Engineer: The target is a recombinase family protein from Bacillaceae: MENQEIRAAIYCRTTANNYINLYDQQQKLKKYTNKMGITQIEIFQDMVNSQSFKNRPALNQLLQLTYEKQFDVVIIDSLSRISRYVKECEKICNELYKNNVTLIVHDLICGGSLYE

The starting antibody Fv is: VH: QVQLPESGPRLVKPSETLSLTCSVSGESISTESNAWTWIRQHPGKGLEWIGNIYASEKTYYSPSLKTRLTISIDTSKNQFYLRLNSATAADTAVYYCARLSLDFDKSTKRYHRDAVWGQGTTVTVSS VL: DIVMTQSPLSLPVTPGEPASISCRSSQSLSSVNGQYGLDWYLQKPGQSPQLLIYLGSNRASGVPDRFSGSGSGTYFTLKISRVEAEDVGVYYCMQSLSSPWTFGQGTKVEIK

This is the structural model for those sequences.
């Protein structure tokens, strides 16, 4: 029997220049990973204008790395961090599932519905 | 064992406030993943979700009741509450409180849901 | 609001035979990790509802294995492989994908 370490990616996103919101997201999700005993963590973040899905280089990099089997778990605050559009969220959730990457939606666990 | 007895007046006069208390025993109401929920059932009808509150005090309300509805939580008393203003006969129902948990299980890498319902209390709105 | 529509609304059954109840949502219920925000409850006569199936297909603790849930997208099914007398009551599906949480109309299962 071997004890496999969970390799986790944290994804955060906010509007451009909202550094406080990014910091708050990171701290909340790091606290959760510490509670879960997850020590192998890489943080991906995007700061995008209100045209939210146009340029998200960190999300795209993360998705490529999940395709390459570099992560076991992706942790996000809410699905709205991936996209405001339900169909885009569904596509990304299905891609992660297909690649055996577990998605943790923190707000779902701590006081929210899947879409606010 | 978790138990959720509902309490409050069984008869409410029209235009008055319907007020109910759910007393939680067997676990702390401070558990962050629990939706502390009110659901009602009109005579001979199906179930209607009223709203949720979480330990964070985040609330979600049924849109049809939102303007009259307040759900609140008191973690020191391990209780949560339903307040429905301006009651009418249409509010006559059995009222349930419930705890709907949603947890992520690291070992199975899946979400797990559990549910505990109170026994229900009948509230009649009548003059 | 997501409207949940159950079929049939009344289901007379003979003990020992299978039963099937469907639930259709007015819009797709997204999955996370292959789990859908769709639950099944049973309300036995004179009792509070009890959880049978959670998140599409997962049996709740203590629920006999004759109960199973399946489905995806907009269409979900609860099956009872061999109905027993204790299975009578009203069955409800509920979605918890988005607020407001909504129930189906209920399916009354009774022994004929």
């Amino acid at each position: 029997m071997e004890n496999q370490e969970i390799r986790a990616a944290i994804y955060c996103r906010t509007t451009a220049n909202n550094y406080i919101n990014l910091y708050d997201q990171q701290q909340k999700l790091k606290k959760y990973t510490n509670k879960m005993g997850i020590t192998q963590i890489e943080i991906f973040q995007d700061m995008v204008n209100s045209q939210s899905f146009k340029n998200r280089p960190a999300l795209n990099q993360l998705l490529q790395l999940t395709y390459e089997k570099q992560f076991d778990v992706v942790i996000i605050d809410s699905l709205s961090r991936i996209s405001r559009y339900v169909k885009e969220c569904e596509k990304i959730c299905n891609e992660l599932y297909k690649n055996n990457v577990t998605l943790i939606v923190h707000d779902l666990i701590c006081g929210g519905s899947l879409y606010e | 064992q978790v138990q959720l007895p509902e309490s409050g007046p069984r008869l409410v006069k029209p235009s008055e406030t319907l007020s109910l208390t759910c007393s939680v025993s067997g676990e702390s109401i401070s558990t962050e993943s629990n939706a502390w929920t009110w659901i009602r059932q009109h005579p001979g009808k199906g179930l209607e979700w009223i709203g949720n509150i979480y330990a964070s005090e985040k609330t979600y309300y049924s849109p049809s009741l939102k303007t009259r509805l307040t759900i609140s939580i008191d973690t020191s008393k391990n209780q949560f509450y339903l307040r429905l203003n301006s009651a009418t006969a249409a509010d006559t129902a059995v009222y349930y409180c419930a705890r709907l948990s949603l947890d992520f299980d690291k070992s199975t890498k899946r979400y797990h849901r559990d549910a505990v319902w109170g026994q229900g209390t009948t509230v009649t709105v009548s003059s | 609001d997501i409207v949940m529509t159950q079929s049939p609304l009344s289901l007379p059954v003979t003990p020992g035979e299978p039963a099937s109840i469907s639930c259709r949502s007015s819009q797709s219920l997204s999955s996370v990790n292959g789990q859908y925000g769709l639950d099944w409850y049973l309300q036995k006569p004179g009792q509070s509802p009890q959880l049978l199936i959670y998140l599409g297909s997962n049996r709740a603790s203590g629920v006999p294995d004759r109960f199973s849930g399946s489905g995806s997208g907009t269409y979900f099914t609860l099956k009872i492989s061999r109905v027993e007398a204790e299975d009578v009551g009203v069955y409800y599906c509920m979605q918890s994908l988005s607020s407001p949480w909504t129930f189906g109309q209920g399916t009354k299962v009774e022994i004929k």

Where do they meet?

Analyst: Mainly along the target's T102 to V105 strand, the helical L108 and I109, and the following loop through L114. All structures and binding outcomes here come from computation, not experiment. H: and L: mark the antibody's heavy and light chains, each numbered sequentially; target residues have no prefix.

Engineer: What does H:Y111S do?

Analyst: This CDR-H3 tyrosine hydrogen-bonds to the backbone of L103 and V105 and rests against L108 and I109. Serine ranks lower. It makes no lasting contact, probably being too short to reach the strand.

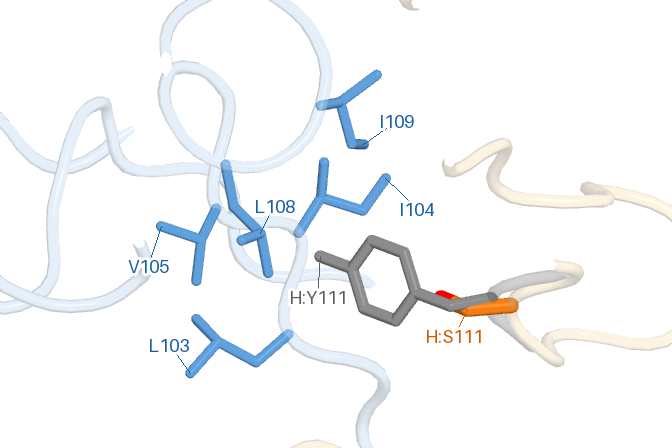
H:Y111S near L103, V105, L108 and I109, with the old side chain gray, the new one orange and target residues blue. The close-ups each come from a single predicted structure, whose polar contacts are dashed; the text counts only contacts that most of the models share.

Engineer: And L:L97F?

Analyst: The CDR-L3 leucine touches L114 and shares a backbone hydrogen bond with it. Phenylalanine is predicted to improve binding and enters the working design. It loses that bond but contacts both L108 and L114, suggesting that a broad ring suits this hydrophobic patch.

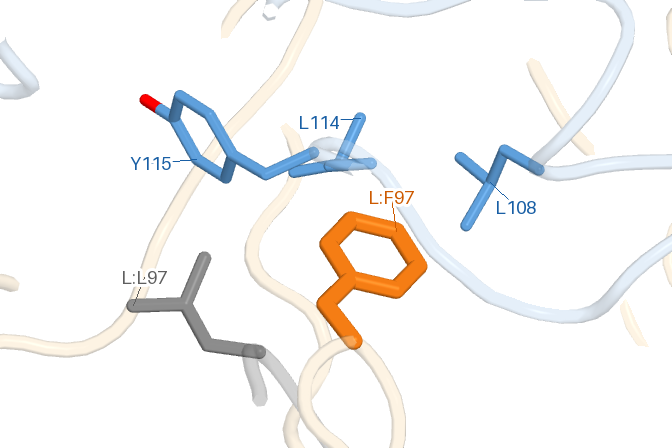
L:L97F beside L108, L114 and Y115.

Engineer: What about L:S30D/L:N33L/L:F97R?

Analyst: In CDR-L1, L:S30 grazes L114 and Y115, while L:N33 lies against T102 and L103, bonding to the latter's backbone. L:F97 covers the two leucines. The combination ranks lower. Aspartate has no steady partner, leucine leaves the strand for L108, and arginine meets Y115 and the L114 backbone. This step cannot apportion the blame.

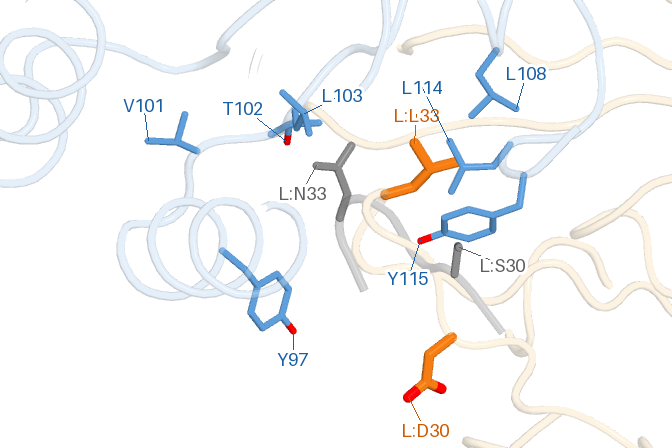
L:N33L and L:S30D with T102, L103, L108, L114 and Y115.

Engineer: And L:F97R alone?

Analyst: Replacing the ring on L108 and L114 is predicted to weaken binding sharply. Arginine regains the backbone bond to L114 and leans on Y115, which apparently cannot replace hydrophobic contact with the leucines.

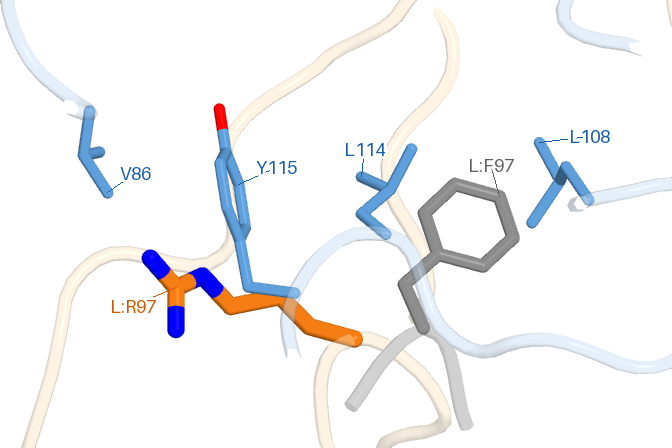
L:F97R among V86, L108, L114 and Y115.

Engineer: How does H:K109R/H:Y111W/L:S30E fare?

Analyst: H:K109 touches T102, H:Y111 bonds to the strand, and L:S30 brushes L114 and Y115. This variant ranks far lower. It cannot be placed reliably, so its contacts are unknown. Losing the tyrosine hydroxyl may matter, but that change is not isolated.

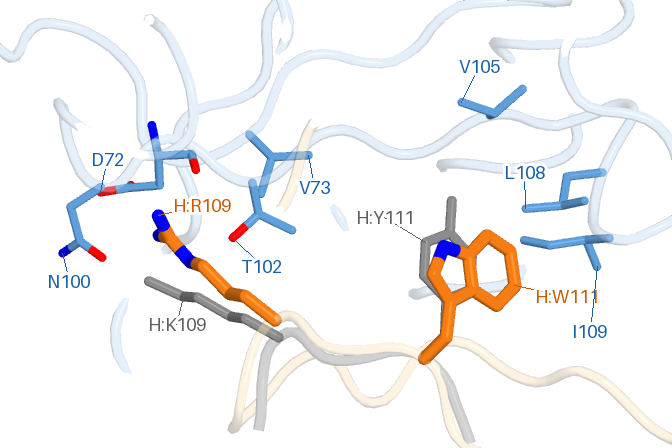
H:Y111W and H:K109R laid onto the earlier pose, near T102, V105, L108 and I109.

Engineer: What happens with L:S96L?

Analyst: This CDR-L3 serine only skims G112. Leucine is predicted to impair binding. It touches L108, S113 and L114 lightly, while neighbouring L:F97 loses L108, so the added bulk may disturb the ring.

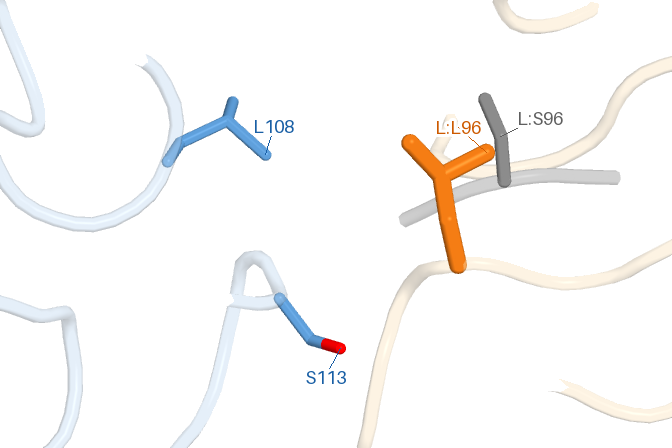
L:S96L beside L108 and S113.

Engineer: And L:F97M?

Analyst: The phenylalanine again starts against L108 and L114, and methionine is predicted to bind much worse. It keeps L114 and restores the backbone bond, but misses L108. Together with leucine and arginine, this suggests that the ring's shape matters beyond hydrophobicity.

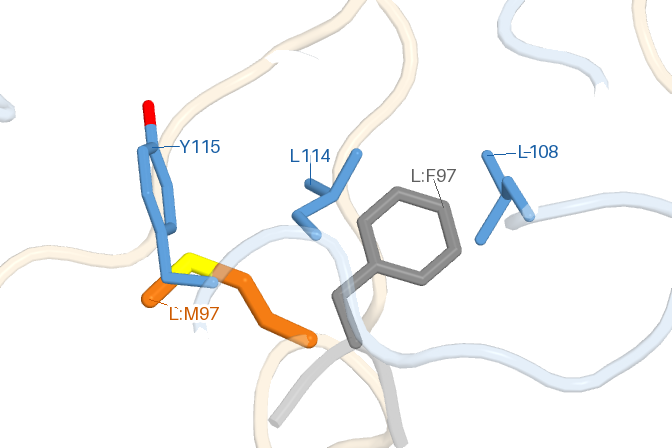
L:F97M with L108, L114 and Y115.

Engineer: What does H:K106V do?

Analyst: The CDR-H3 lysine lies against I6 and I38 and bonds to the M36 backbone. Valine ranks about the same, and lysine stays. The new contacts with N3 and M36 may offset those lost.

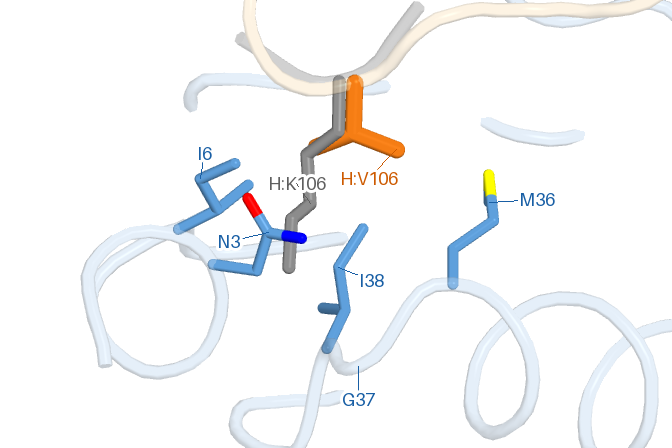
H:K106V among N3, I6, M36 and I38.

Engineer: How about H:S33L?

Analyst: This CDR-H1 serine just reaches I109. The change is predicted to diminish binding. Leucine sits more fully against I109, so the contacts do not explain the loss.

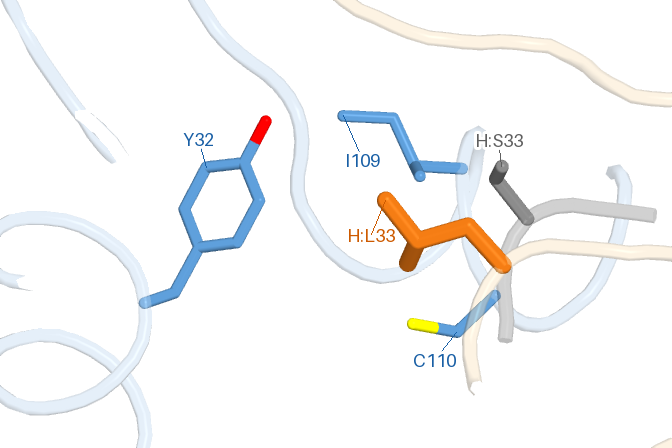
H:S33L near Y32, I109 and C110.

Engineer: And H:S33A/H:Y111D/L:N33M?

Analyst: H:S33 grazes I109, while H:Y111 and L:N33 both bond to the strand backbone. The result ranks far lower. The antibody sits differently, with alanine at Q45, aspartate at Q27 and K30, and methionine at D24, K28 and L114. Removing both sets of strand bonds plausibly frees it, though no single change can be blamed.

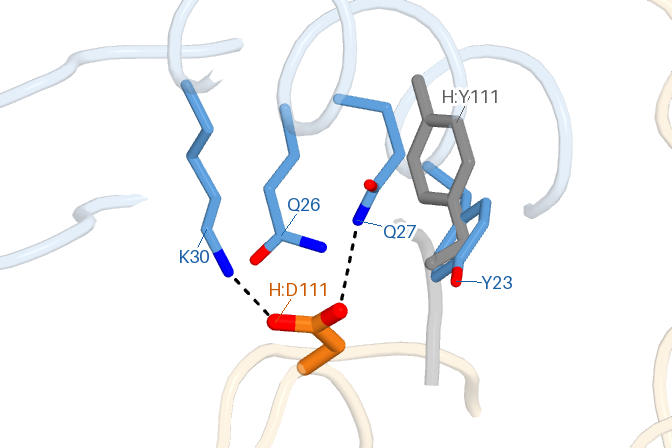
H:Y111D near Y23, Q26, Q27 and K30, with the old binder laid onto the new pose.

Engineer: What about L:N33Q?

Analyst: Asparagine contacts T102 and L103, bonding to the L103 backbone. Glutamine is predicted to strengthen binding and joins L:L97F in the working design. It bonds to the backbone of C93, V101 and L103 and rests against Y97, T102 and L103. Its extra methylene probably brings the amide within reach of more partners.

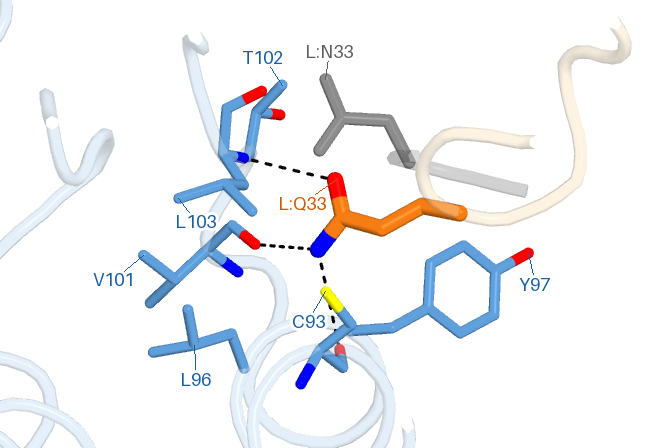
L:N33Q with C93, Y97, V101, T102 and L103.

Engineer: And H:S33T?

Analyst: Serine lightly touches I109 and C110. Threonine leaves the ranking essentially unchanged and is not adopted at this step. It settles against I109, and H:D103 gains a hydrogen bond to Y32, without evident benefit.

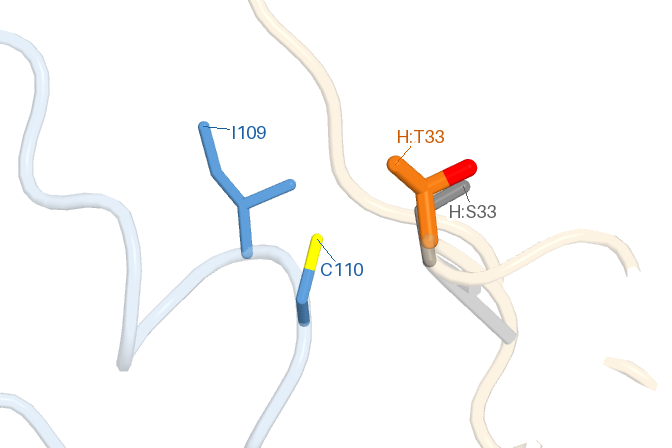
H:S33T beside I109 and C110.

Engineer: What does H:F104R do?

Analyst: This CDR-H3 ring sits on a largely hydrophobic surface formed by M36, V73, T102 and I104. Arginine is predicted to bind far worse. The pose changes, placing it against R7 and Q40 with a hydrogen bond to Q40. The original surface probably accommodates a charge poorly.

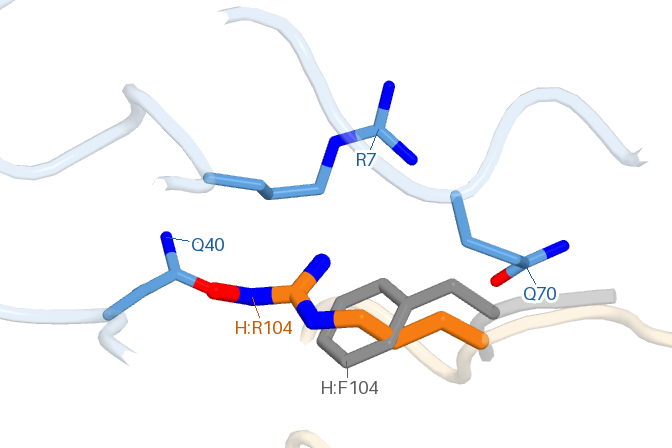
H:F104R near R7, Q40 and Q70, with the old binder laid onto the new pose.

Engineer: And H:F104Y?

Analyst: Adding a hydroxyl to the ring on that same surface is predicted to impair binding severely. No reliable pose emerges, so it is only an inference that the hydroxyl lacks room or a polar partner.

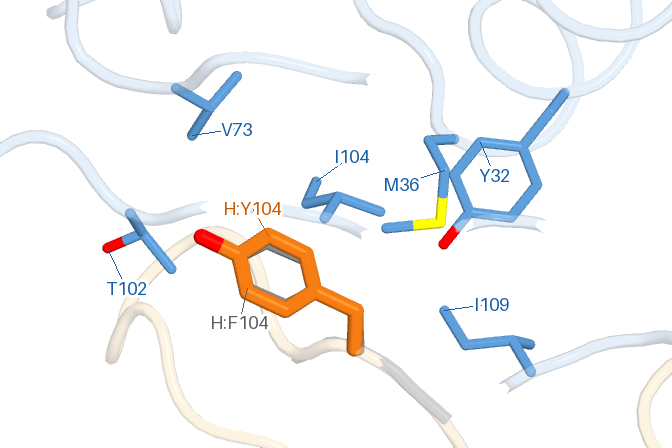
H:F104Y laid onto the earlier pose, among M36, V73, T102 and I104.

Engineer: How does H:L102V fare?

Analyst: This CDR-H3 leucine rests on L108. Valine ranks much lower. It still touches L108, but the pose shifts and H:K58 and H:Y60 lose G111. Perhaps the shorter side chain keeps its contact only by moving the antibody.

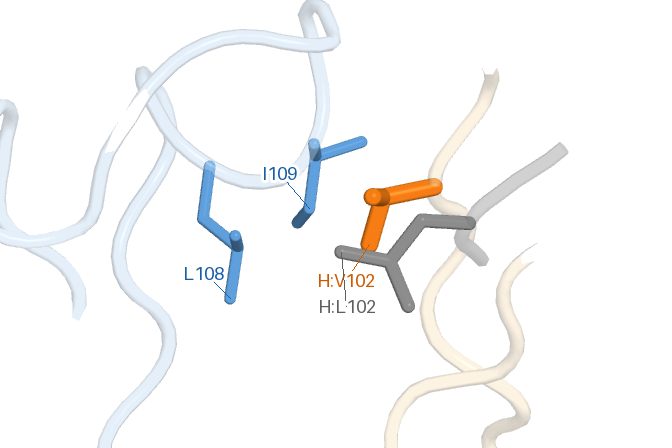
H:L102V beside L108 and I109.

Engineer: What about H:S33T/H:F104V/L:G37L?

Analyst: H:S33 skims I109 and C110, H:F104 covers M36, V73, T102 and I104, and L:G37 in CDR-L1 has no stable contact. Together the changes are predicted to boost binding, and all are kept. Threonine grazes K35, I109 and C110, valine retains only I104, and leucine reaches L108 as L:F97 loses it. H:D103 gains a bond to Y32, and H:K106 one to the G37 backbone. Threonine alone is neutral, which hints at the other two changes, but neither is isolated.

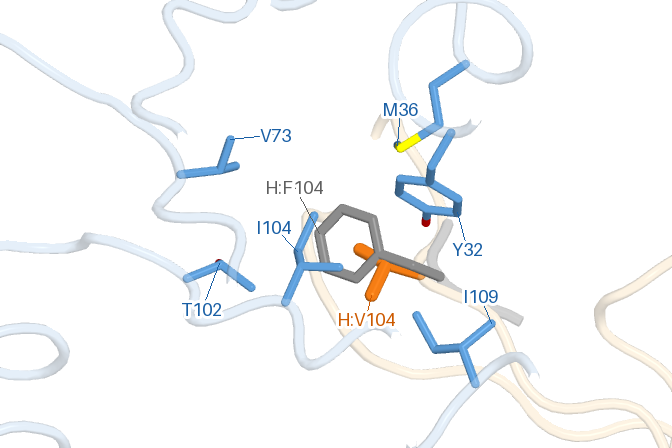
H:F104V among M36, V73, T102 and I104.

Engineer: Which design ranks highest overall?

Analyst: The one carrying H:S33T/H:F104V/L:N33Q/L:G37L/L:L97F, which ranks far higher than the start and has a confidently predicted interface: VH: QVQLPESGPRLVKPSETLSLTCSVSGESISTETNAWTWIRQHPGKGLEWIGNIYASEKTYYSPSLKTRLTISIDTSKNQFYLRLNSATAADTAVYYCARLSLDVDKSTKRYHRDAVWGQGTTVTVSS VL: DIVMTQSPLSLPVTPGEPASISCRSSQSLSSVQGQYLLDWYLQKPGQSPQLLIYLGSNRASGVPDRFSGSGSGTYFTLKISRVEAEDVGVYYCMQSFSSPWTFGQGTKVEIK

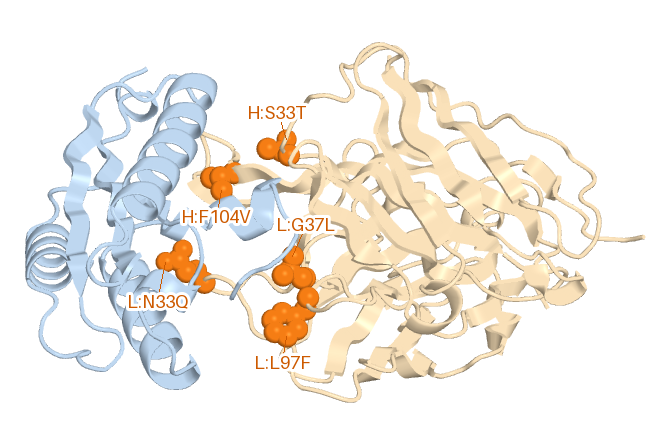
The whole final complex, with the target pale blue, the binder pale orange and the changed side chains as orange spheres.

Engineer: What does this target want from a binder?

Analyst: The predictions favor polar side chains long enough to reach the backbone around L103, namely tyrosine at H:111 and glutamine at L:33. They also favor hydrophobic cover around L108 and L114, with leucine at H:102 and phenylalanine at L:97, although leucine at L:37 takes over the ring's L108 contact in the final combination. H:104 appears to need a nonpolar side chain facing I104, either phenylalanine or, in that combination, valine. H:106 tolerates valine, and H:33 serine or threonine.

They argue against removing the strand hydrogen bonds, shortening H:102, placing arginine or tyrosine at H:104, using arginine or methionine at L:97, and enlarging H:33 or L:96 to leucine.